Scientist: Here are the two sequences, each chain numbered straight through from its first residue.
Target, a STAS/SEC14 domain-containing protein from Roseivirga: MNIEVDFEERLNIVSGRISGELTREIAKHYFTEVGEIAASQSCNRVLTDVRDADINVTQDDMRTLAKELVQIGLSSSYRRAIVLREDVSVYKEWENHCFTAGHKNLRLFVDCDVAKEWLSGH
Starting antibody Fv, heavy and light variable domains: VH: EVQLLESGGGLVQPGGSLRLSCAASGFTVRSYYMSWVRQAPGKGLEWVSTIRKGVDLTYDAESVKGRFTISRDNSKNTLYLQMNSLRAEDTAVYYCAKIEKYVTPTGFHYYFDPWGQGTLVTVSS VL: QSALTQPRSVSGSPGQSVTISCTGTRSDVGLFDGVSWYQQHPGKAPKVIIYDVSKRPSGVPDRFSGSKSGNTASLTISGLQAEDEADYYCSALVFRKFLFGGGTKVTVL

Co-folded model of the target and the binder:
Amino acid sequence: MNIEVDFEERLNIVSGRISGELTREIAKHYFTEVGEIAASQSCNRVLTDVRDADINVTQDDMRTLAKELVQIGLSSSYRRAIVLREDVSVYKEWENHCFTAGHKNLRLFVDCDVAKEWLSGH
Amino acid sequence: EVQLLESGGGLVQPGGSLRLSCAASGFTVRSYYMSWVRQAPGKGLEWVSTIRKGVDLTYDAESVKGRFTISRDNSKNTLYLQMNSLRAEDTAVYYCAKIEKYVTPTGFHYYFDPWGQGTLVTVSS
Amino acid sequence: QSALTQPRSVSGSPGQSVTISCTGTRSDVGLFDGVSWYQQHPGKAPKVIIYDVSKRPSGVPDRFSGSKSGNTASLTISGLQAEDEADYYCSALVFRKFLFGGGTKVTVL
């Protein structure tokens, strides 16, 4: 299975990982699990590790999915960090689609510990 | 040594209720996905329900949804299956199972290891 | 009944090989990567013999092997022995739901 979502109780963070192929359908299942756990724990801090993900989504997929995030269960107020292996333009494009859809509390990182520190800030 | 011991099976009438227990030793139940799997006499294995590690989110087979509830008591290191509105087709040996995770560069994989020895539930008039 | 299809039975003589198929639907293809296989002797609990398509837990003989092609997983028992007579089940996780095959009875002639 390409996704795993856990709750890191000590840090109060929903922690997700995607490994292997990432399609629009897999992304939708991923965000559904994130939203479910976030709601169950009253947590608004989300880490997504995509360092081992193989992106297979179009620009239209990204645009459509970004508009659906609130309905899927991700509030636009959630603080979200994406951990990537290197500067990959597709994740910058995803960030832009999310910003356009009102999800502005999102940042990209290359270091998981730095991302977790940023999520725990404030 | 990791061990799972089911109890609470027995004879019950249709429409009745029963609670199964699974006492775990050698590991912490909260740290793992845990499942119930059943087997009707002379039939195959059927997944019943799973509880997530760390949180109390659960997933049920359609055949039992709304009637069965998986839960755990972390202080007793014990998994439960509350079975309500029992039907004749619920007659089975019920196994408790721990879910192991195996991580590869291409994904996350899950399998049942170990299994308990099972407890028999008979639903009969 | 089952979303995973197995033959009802297979048989072989001691020392021969038998192969059990486990076929999912097309909707399971992209998610059918972590197939596991379980052996169950009469009156006993199931025991995992193959996980992650082809991996053997410690203590499982190397005459048990697994493979996958498309949406079909296969369990092969080479060098068939009398103690291999049992029921065998495949299993896969598809988006929070565990699926089991219907089971295959292996008979040693």
Where does the antibody sit?

Colleague: On a face formed by the target's first strand, roughly Met1 to Phe7, and a helix running through Glu33, Glu36, Ile37 and Gln41, with Arg17 and the Ser19 loop at one edge. The site is rich in acids. In the starting model, heavy Arg30 pairs with target Glu9, heavy Arg52 with Glu33, heavy Lys53 with Asp6, heavy Lys101 with Glu4 and light Arg96 with Glu36. Heavy Leu57, heavy Phe108 and light Phe95 add greasy contacts. The effect of each mutation is inferred from how a structure prediction model rates the interface, so both structures and outcomes are computed, not measured.

Scientist: Step 1 joins heavy Leu57 to Phe, in CDR-H2, with light Phe95 to Tyr, in CDR-L3. How does the pair fare?

Colleague: It is predicted to destabilize the complex strongly, so the template stays as it is. Leu57 packs against target Glu36, Ile37 and Ser40, and light Phe95 against His29. With both mutations the model no longer places the interface reliably, so new contacts can't be read. The bulkier Phe57 may not fit the helix, but the pair can't be separated.

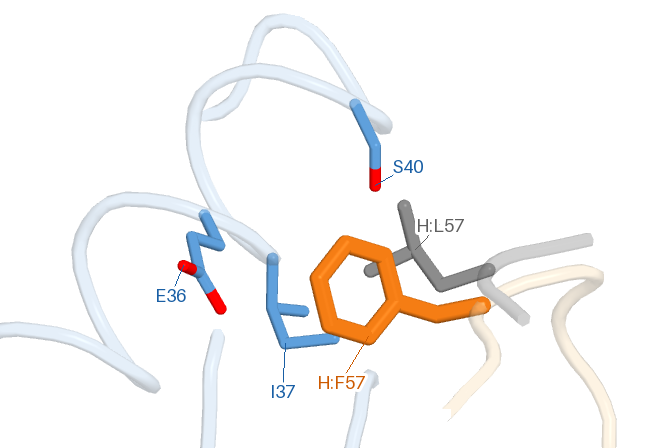
Heavy Leu57 to Phe, with target Glu36, Ile37 and Ser40; the old side chain is gray, the new one orange and the target's residues blue. Here and below, any dashes link polar atoms that lie close in one sampled model; the discussion ignores those that don't recur across predictions.

Scientist: Step 2 carries three mutations: heavy Arg30 to Lys in CDR-H1, heavy Thr106 to Arg in CDR-H3, and light Phe95 to Ile.

Colleague: This one comes out behind in the prediction, and the template is unchanged. Arg30 has its salt bridge with target Glu9, Thr106 only grazes Ser19 and Gly20, and light Phe95 packs on His29. None of the replacements has a dependable modelled position. Lys30 keeps the positive charge, so losing the aromatic ring at light 95 is one plausible cause, though unproven.

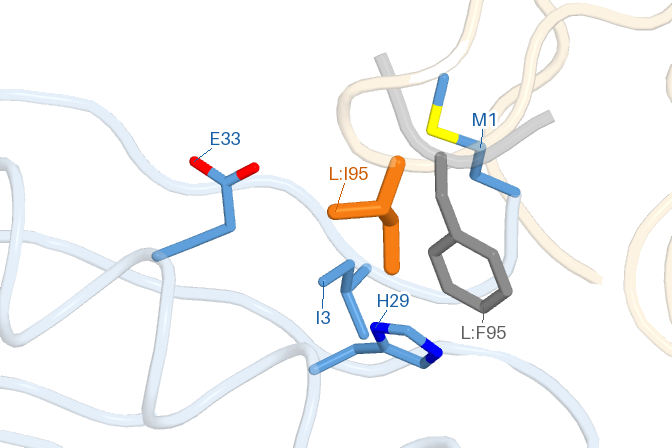
Light Phe95 to Ile, with target Met1, Ile3, His29 and Glu33.

Scientist: Step 3 is a single mutation, light Leu93 to Glu, also in CDR-L3. What does a charge do there?

Colleague: On this template it is predicted to destabilize the complex by a wide margin, and it isn't kept. Leu93 rests against target Met1, one greasy side chain on another. Glu is charged and likely a poor partner for Met1, but the variant's own contacts are too uncertain to confirm that.

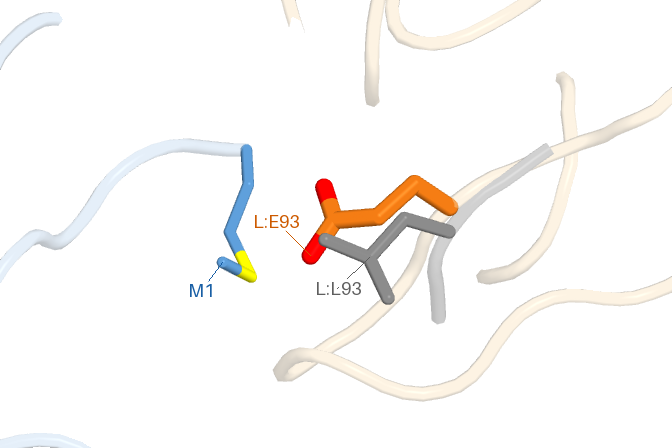
Light Leu93 to Glu, laid onto the earlier design's pose, with target Met1.

Scientist: Step 4 puts two lysines into CDR-H3: heavy Pro105 to Lys and heavy Tyr110 to Lys.

Colleague: The double mutation comes out ahead, and becomes the new template. Tyr110 has only slight contact with target Met1 and Glu4; Lys110 forms a salt bridge with Glu4. Pro105 gives up its backbone hydrogen bond to Ser19, and Lys105 just skims Ser19, Gly20 and Asp52. On the light chain, Phe95 now also packs on Met1, while Leu93 no longer does. The new charge pair at Glu4 probably helps, but the two lysines aren't tested apart.

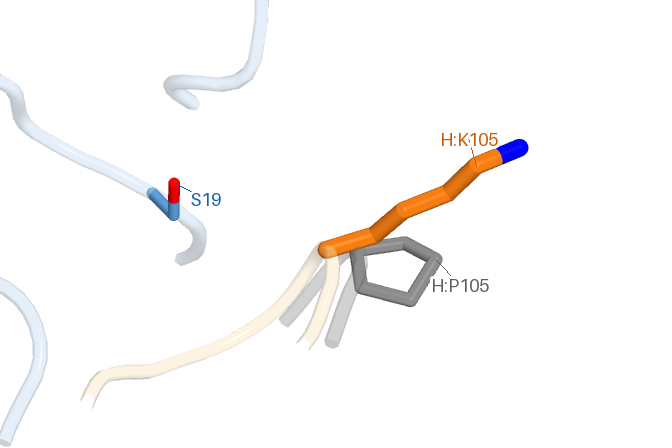
Heavy Pro105 to Lys, with target Ser19.

Scientist: Step 5, on that template, has heavy Lys101 to Arg and heavy Thr106 to Leu in CDR-H3, plus light Leu31 to Phe in CDR-L1.

Colleague: The trio falls far behind in the prediction, so the lysine template stands. Lys101 packs on target Glu4 and forms a salt bridge with it. Thr106 lies lightly against Asn2, Ser19 and Gly20, and light Leu31 lightly against Met1. The variant's interface isn't modelled with confidence. Arg101 keeps the positive charge, so charge loss can't be the reason, and the contacts don't single out a culprit.

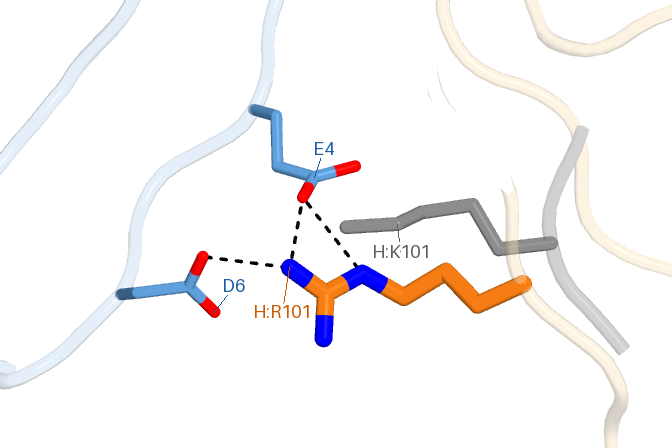
Heavy Lys101 to Arg, with target Glu4 and Asp6.

Scientist: Step 6 is heavy Arg52 to Ile, alone, in CDR-H2.

Colleague: Replacing that arginine is predicted to destabilize the complex severely, and the template doesn't change. Arg52 does three jobs: its side chain hydrogen-bonds to the backbone of target Val5, it forms a salt bridge with Glu33, and it packs on Ile37. Ile could keep only the greasy part, which likely explains the drop. No trustworthy pose shows what Ile52 does instead.

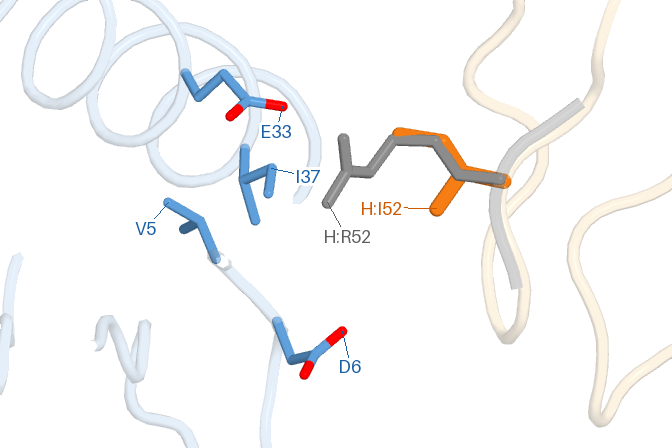
Heavy Arg52 to Ile, laid onto the earlier design's pose, with target Val5, Asp6, Glu33 and Ile37.

Scientist: Step 7 pairs heavy Leu57 to His with heavy Lys101 to Tyr.

Colleague: The prediction puts it far behind, and neither mutation is carried forward. Leu57 sits on target Glu36, Ile37 and Ser40, while Lys101 pairs with Glu4. His is more polar than Leu and Tyr lacks the lysine's charge, so either could cost something. The model gives no firm placement for either, and the blame stays shared.

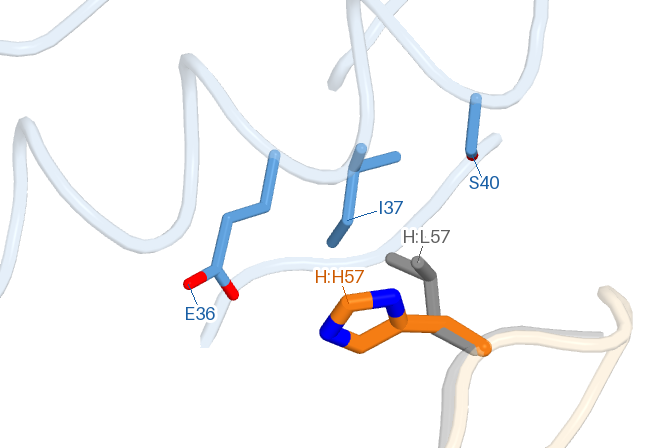
Heavy Leu57 to His, laid onto the earlier design's pose, with target Glu36, Ile37 and Ser40.

Scientist: Step 8 has three mutations: heavy Leu57 to Val, heavy Phe108 to Tyr and light Phe95 to His.

Colleague: Together they are predicted to be strongly destabilizing, so the template holds. Phe108, in CDR-H3, packs on target Asn2, Ile3, Glu4, Arg17 and Ser19, and its backbone hydrogen-bonds with that of Met1. Leu57 covers the helix, and light Phe95 packs on Met1 and His29. All three replacements are smaller or more polar at greasy contacts, a likely source of trouble. Which matters most is unknown, as the new interface is poorly defined.

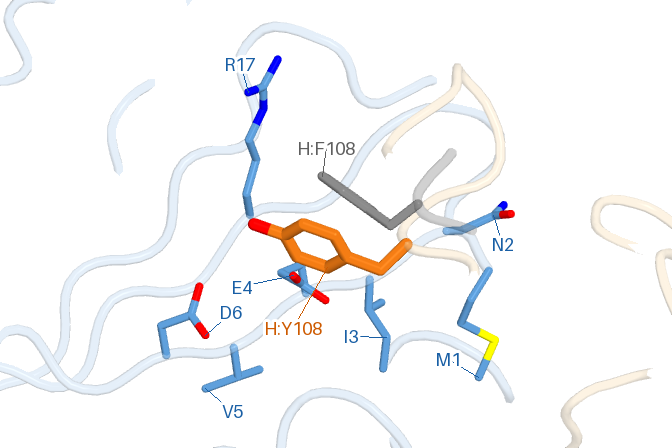
Heavy Phe108 to Tyr, laid onto the earlier design's pose, with target Met1, Asn2, Ile3, Glu4, Val5, Asp6 and Arg17.

Scientist: Step 9 returns to two of those positions, with heavy Arg52 to Ala and light Phe95 to Tyr.

Colleague: It lands far behind the template, which is retained. Ala52 has neither the charge to pair with target Glu33 nor a side chain able to hydrogen-bond to the Val5 backbone. That fits the result for Ile52, so position 52 is a reasonable suspect. Still, light Tyr95 changes the contact with Met1 and His29 at the same time, and no reliable pose separates the two.

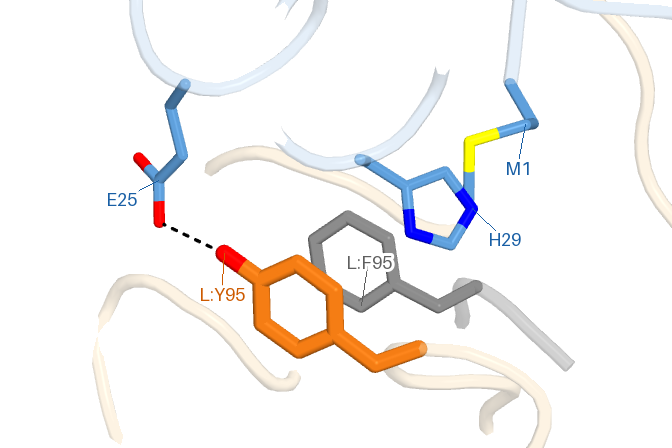
Light Phe95 to Tyr, with target Met1, Glu25 and His29.

Scientist: Step 10 is heavy Thr106 to Asp on its own.

Colleague: The prediction barely moves: it is about level with the template, and the mutation isn't adopted. Thr106 has only light contact with target Asn2, Ser19 and Gly20, and Asp106 still brushes the last two. Elsewhere, light Phe95 gains packing on Ile26 and heavy Val55 loses packing on Phe7. A side chain with so little contact probably has little to lose.

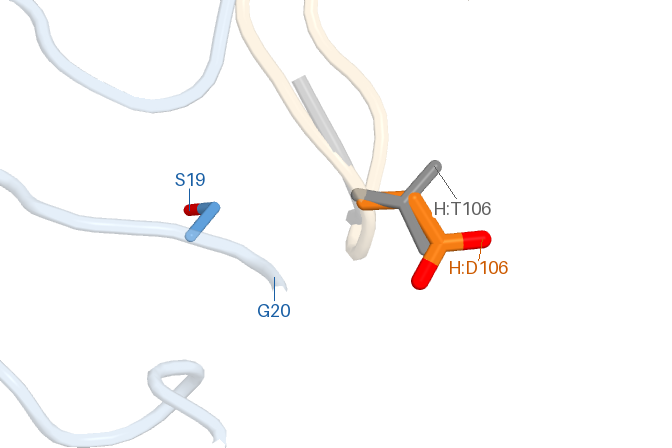
Heavy Thr106 to Asp, with target Ser19 and Gly20.

Scientist: Step 11 has heavy Lys105 to Pro and heavy Lys110 to Tyr, which restore the starting residues, plus light Arg96 to Pro.

Colleague: That combination is predicted to destabilize the complex heavily, and the template keeps both lysines and the arginine. Lys110 pairs with target Glu4, and light Arg96 packs on Glu33 and pairs with Glu36. Tyr and Pro carry no charge, so both salt bridges should go, a likely reason for the fall. The model can't place the altered loops well enough to apportion it.

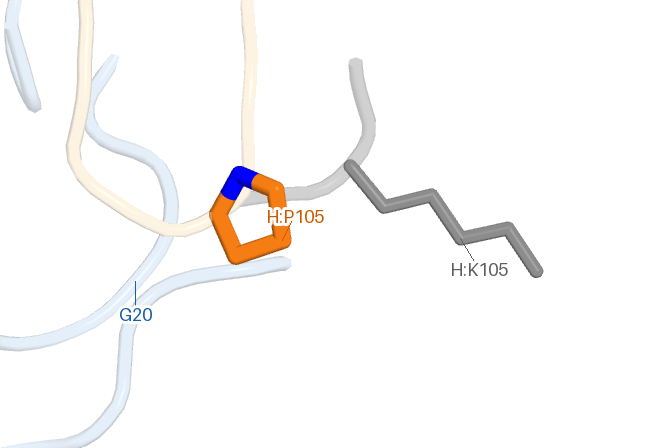
Heavy Lys105 to Pro, laid onto the earlier design's pose, with target Gly20.

Scientist: Step 12 is heavy Arg52 to Lys, heavy Thr106 to Lys and light Phe95 to Tyr. Does keeping the charge at 52 rescue it?

Colleague: No, it still trails the template by a large margin and is set aside. Yet this interface is modelled clearly. Lys52 keeps the hydrogen bond to the target's Val5 backbone, the Glu33 salt bridge and the Ile37 packing, and adds a salt bridge with Asp6. Lys106 touches Ser19 and Gly20 only lightly. Light Tyr95 keeps His29 but loses Met1, and light Arg96 no longer packs on Glu33. Heavy Tyr33 gains a hydrogen bond to Asp6, and heavy Phe108 packs on Met1. These contacts don't explain so large a drop.

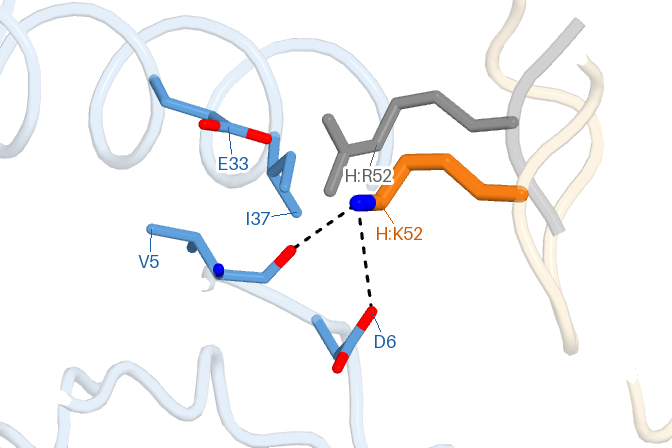
Heavy Arg52 to Lys, with target Val5, Asp6, Glu33 and Ile37.

Scientist: Step 13 is heavy Val103 to Asp, an acid in CDR-H3.

Colleague: This comes out ahead in the prediction and becomes the new template. Val103 has no lasting contact with the target, whereas Asp103 forms a salt bridge with target Arg17. Opposite charges meeting where nothing was touching is the likely reason, and as a lone mutation it takes the credit. Heavy Lys101 now lies near Arg17 too, a like-charge neighbor.

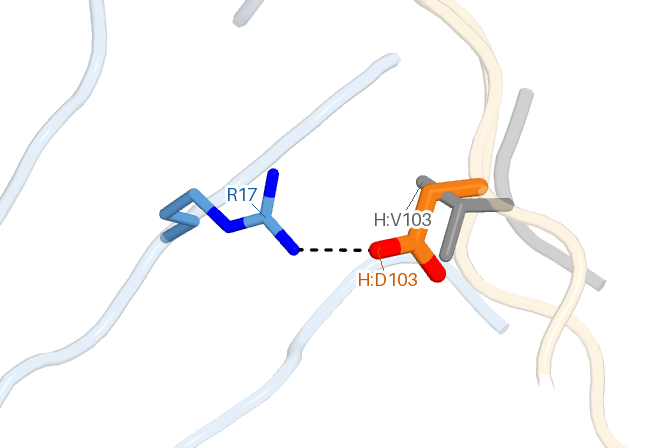
Heavy Val103 to Asp, with target Arg17.

Scientist: Step 14 tries heavy Lys101 to Arg again, this time alone.

Colleague: It is predicted neither to stabilize nor to destabilize the complex noticeably, so Lys101 remains in the template. Arg101 keeps the salt bridge with target Glu4, packs on it and adds one with Asp6, yet it is still close to Arg17. The charge is the same either way, which may be why little changes.

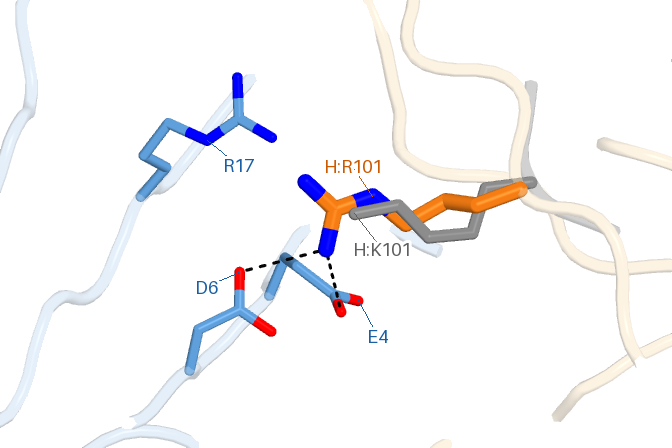
Heavy Lys101 to Arg, with target Glu4, Asp6 and Arg17.

Scientist: Step 15 changes two CDR-L3 neighbors, light Phe95 to Thr and light Arg96 to Ser.

Colleague: The prediction drops sharply, and both original residues stay. Light Phe95 packs on target Met1 and His29; light Arg96 packs on Glu33 and pairs with Glu36. Thr has no aromatic ring and Ser no charge, so both kinds of contact are probably weakened. The resulting pose is too uncertain to show which loss counts more.

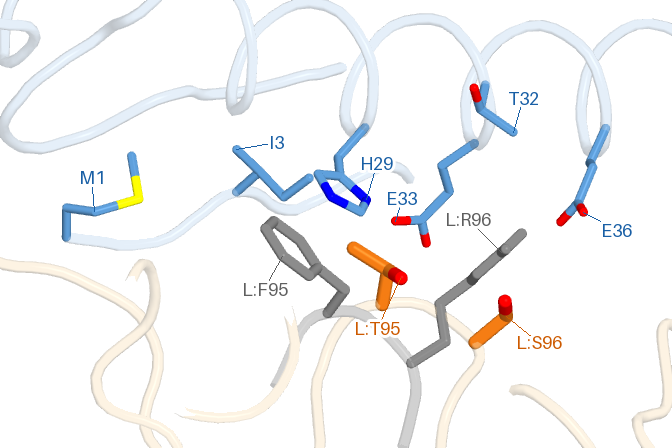
Light Phe95 to Thr and light Arg96 to Ser, with target Met1, Ile3, His29, Thr32, Glu33 and Glu36.

Scientist: Step 16 combines heavy Lys101 to Gln, heavy Thr106 to Asp and light Leu93 to Glu.

Colleague: The trio is predicted to stabilize the complex relative to the template, and replaces it. Gln101 trades the salt bridge with target Glu4 for a hydrogen bond and packing, and the like charge near Arg17 is gone, which may help. Asp106 sits near Asp54, itself a like-charge pair, and light Glu93 barely meets Met1, as Leu93 did in this template. Heavy Tyr33 now hydrogen-bonds to and packs on Glu4, and Lys105 gains a backbone hydrogen bond with Gly20, while Arg52 loses its Ile37 packing. Asp106 alone was neutral and Glu93 alone was harmful on earlier templates, so the gain belongs to the set.

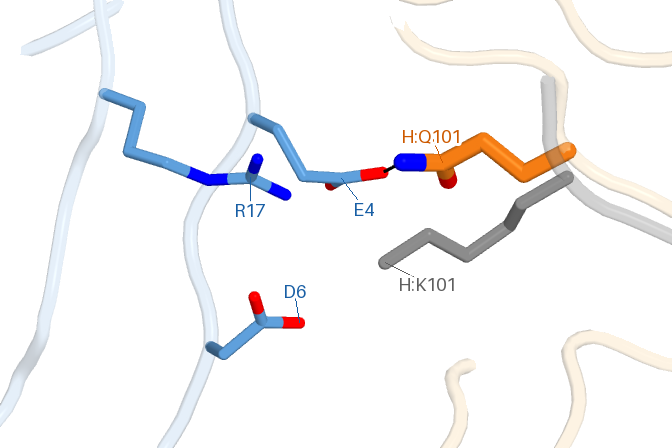
Heavy Lys101 to Gln, with target Glu4, Asp6 and Arg17.

Scientist: Which design is best overall, and how does it compare with the start?

Colleague: The step 16 design, which is predicted to be far better than the start. It carries heavy Gln101, Asp103, Lys105, Asp106 and Lys110, and light Glu93.
Final heavy and light sequences: VH: EVQLLESGGGLVQPGGSLRLSCAASGFTVRSYYMSWVRQAPGKGLEWVSTIRKGVDLTYDAESVKGRFTISRDNSKNTLYLQMNSLRAEDTAVYYCAKIEQYDTKDGFHKYFDPWGQGTLVTVSS VL: QSALTQPRSVSGSPGQSVTISCTGTRSDVGLFDGVSWYQQHPGKAPKVIIYDVSKRPSGVPDRFSGSKSGNTASLTISGLQAEDEADYYCSAEVFRKFLFGGGTKVTVL

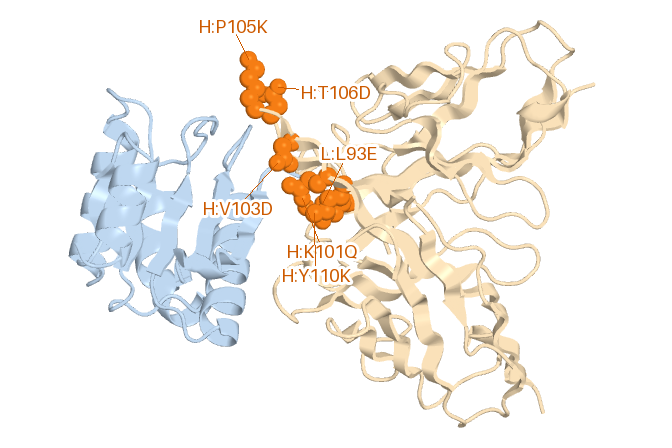
The whole final complex, target pale blue and binder pale orange, with the side chains that differ from the start as orange spheres.

Scientist: So what does this target want from a binder?

Colleague: The predictions favor matching its charges. Against the acids, they favor Arg at heavy 52, facing target Glu4 and Glu33: Ile alone is badly behind there, and Ala and Lys also fail, though in company. Light Arg96 suits the same acidic patch, and heavy Lys110 suits Glu4, but neither is tested alone. Heavy Arg30 and Lys53 pair with Glu9 and Asp6 throughout. Near Arg17 the preference flips to an acid, and heavy Asp103 is the cleanest single gain.

Between the charges, the predictions favor greasy side chains: Leu at heavy 57 on the helix, and Phe at heavy 108 and light 95 around Met1. Every replacement tried at these three falls behind, but always alongside other mutations, so that advice is tentative. Heavy 101 and 106 are more forgiving: Arg101 and Asp106 are each neutral alone.

What to avoid is an uncharged residue at heavy 52 and, with less certainty, at light 96. Light 93 is a reminder that context matters: Glu there is harmful in one template and part of a gain in another. Whether any of these designs really binds remains unknown.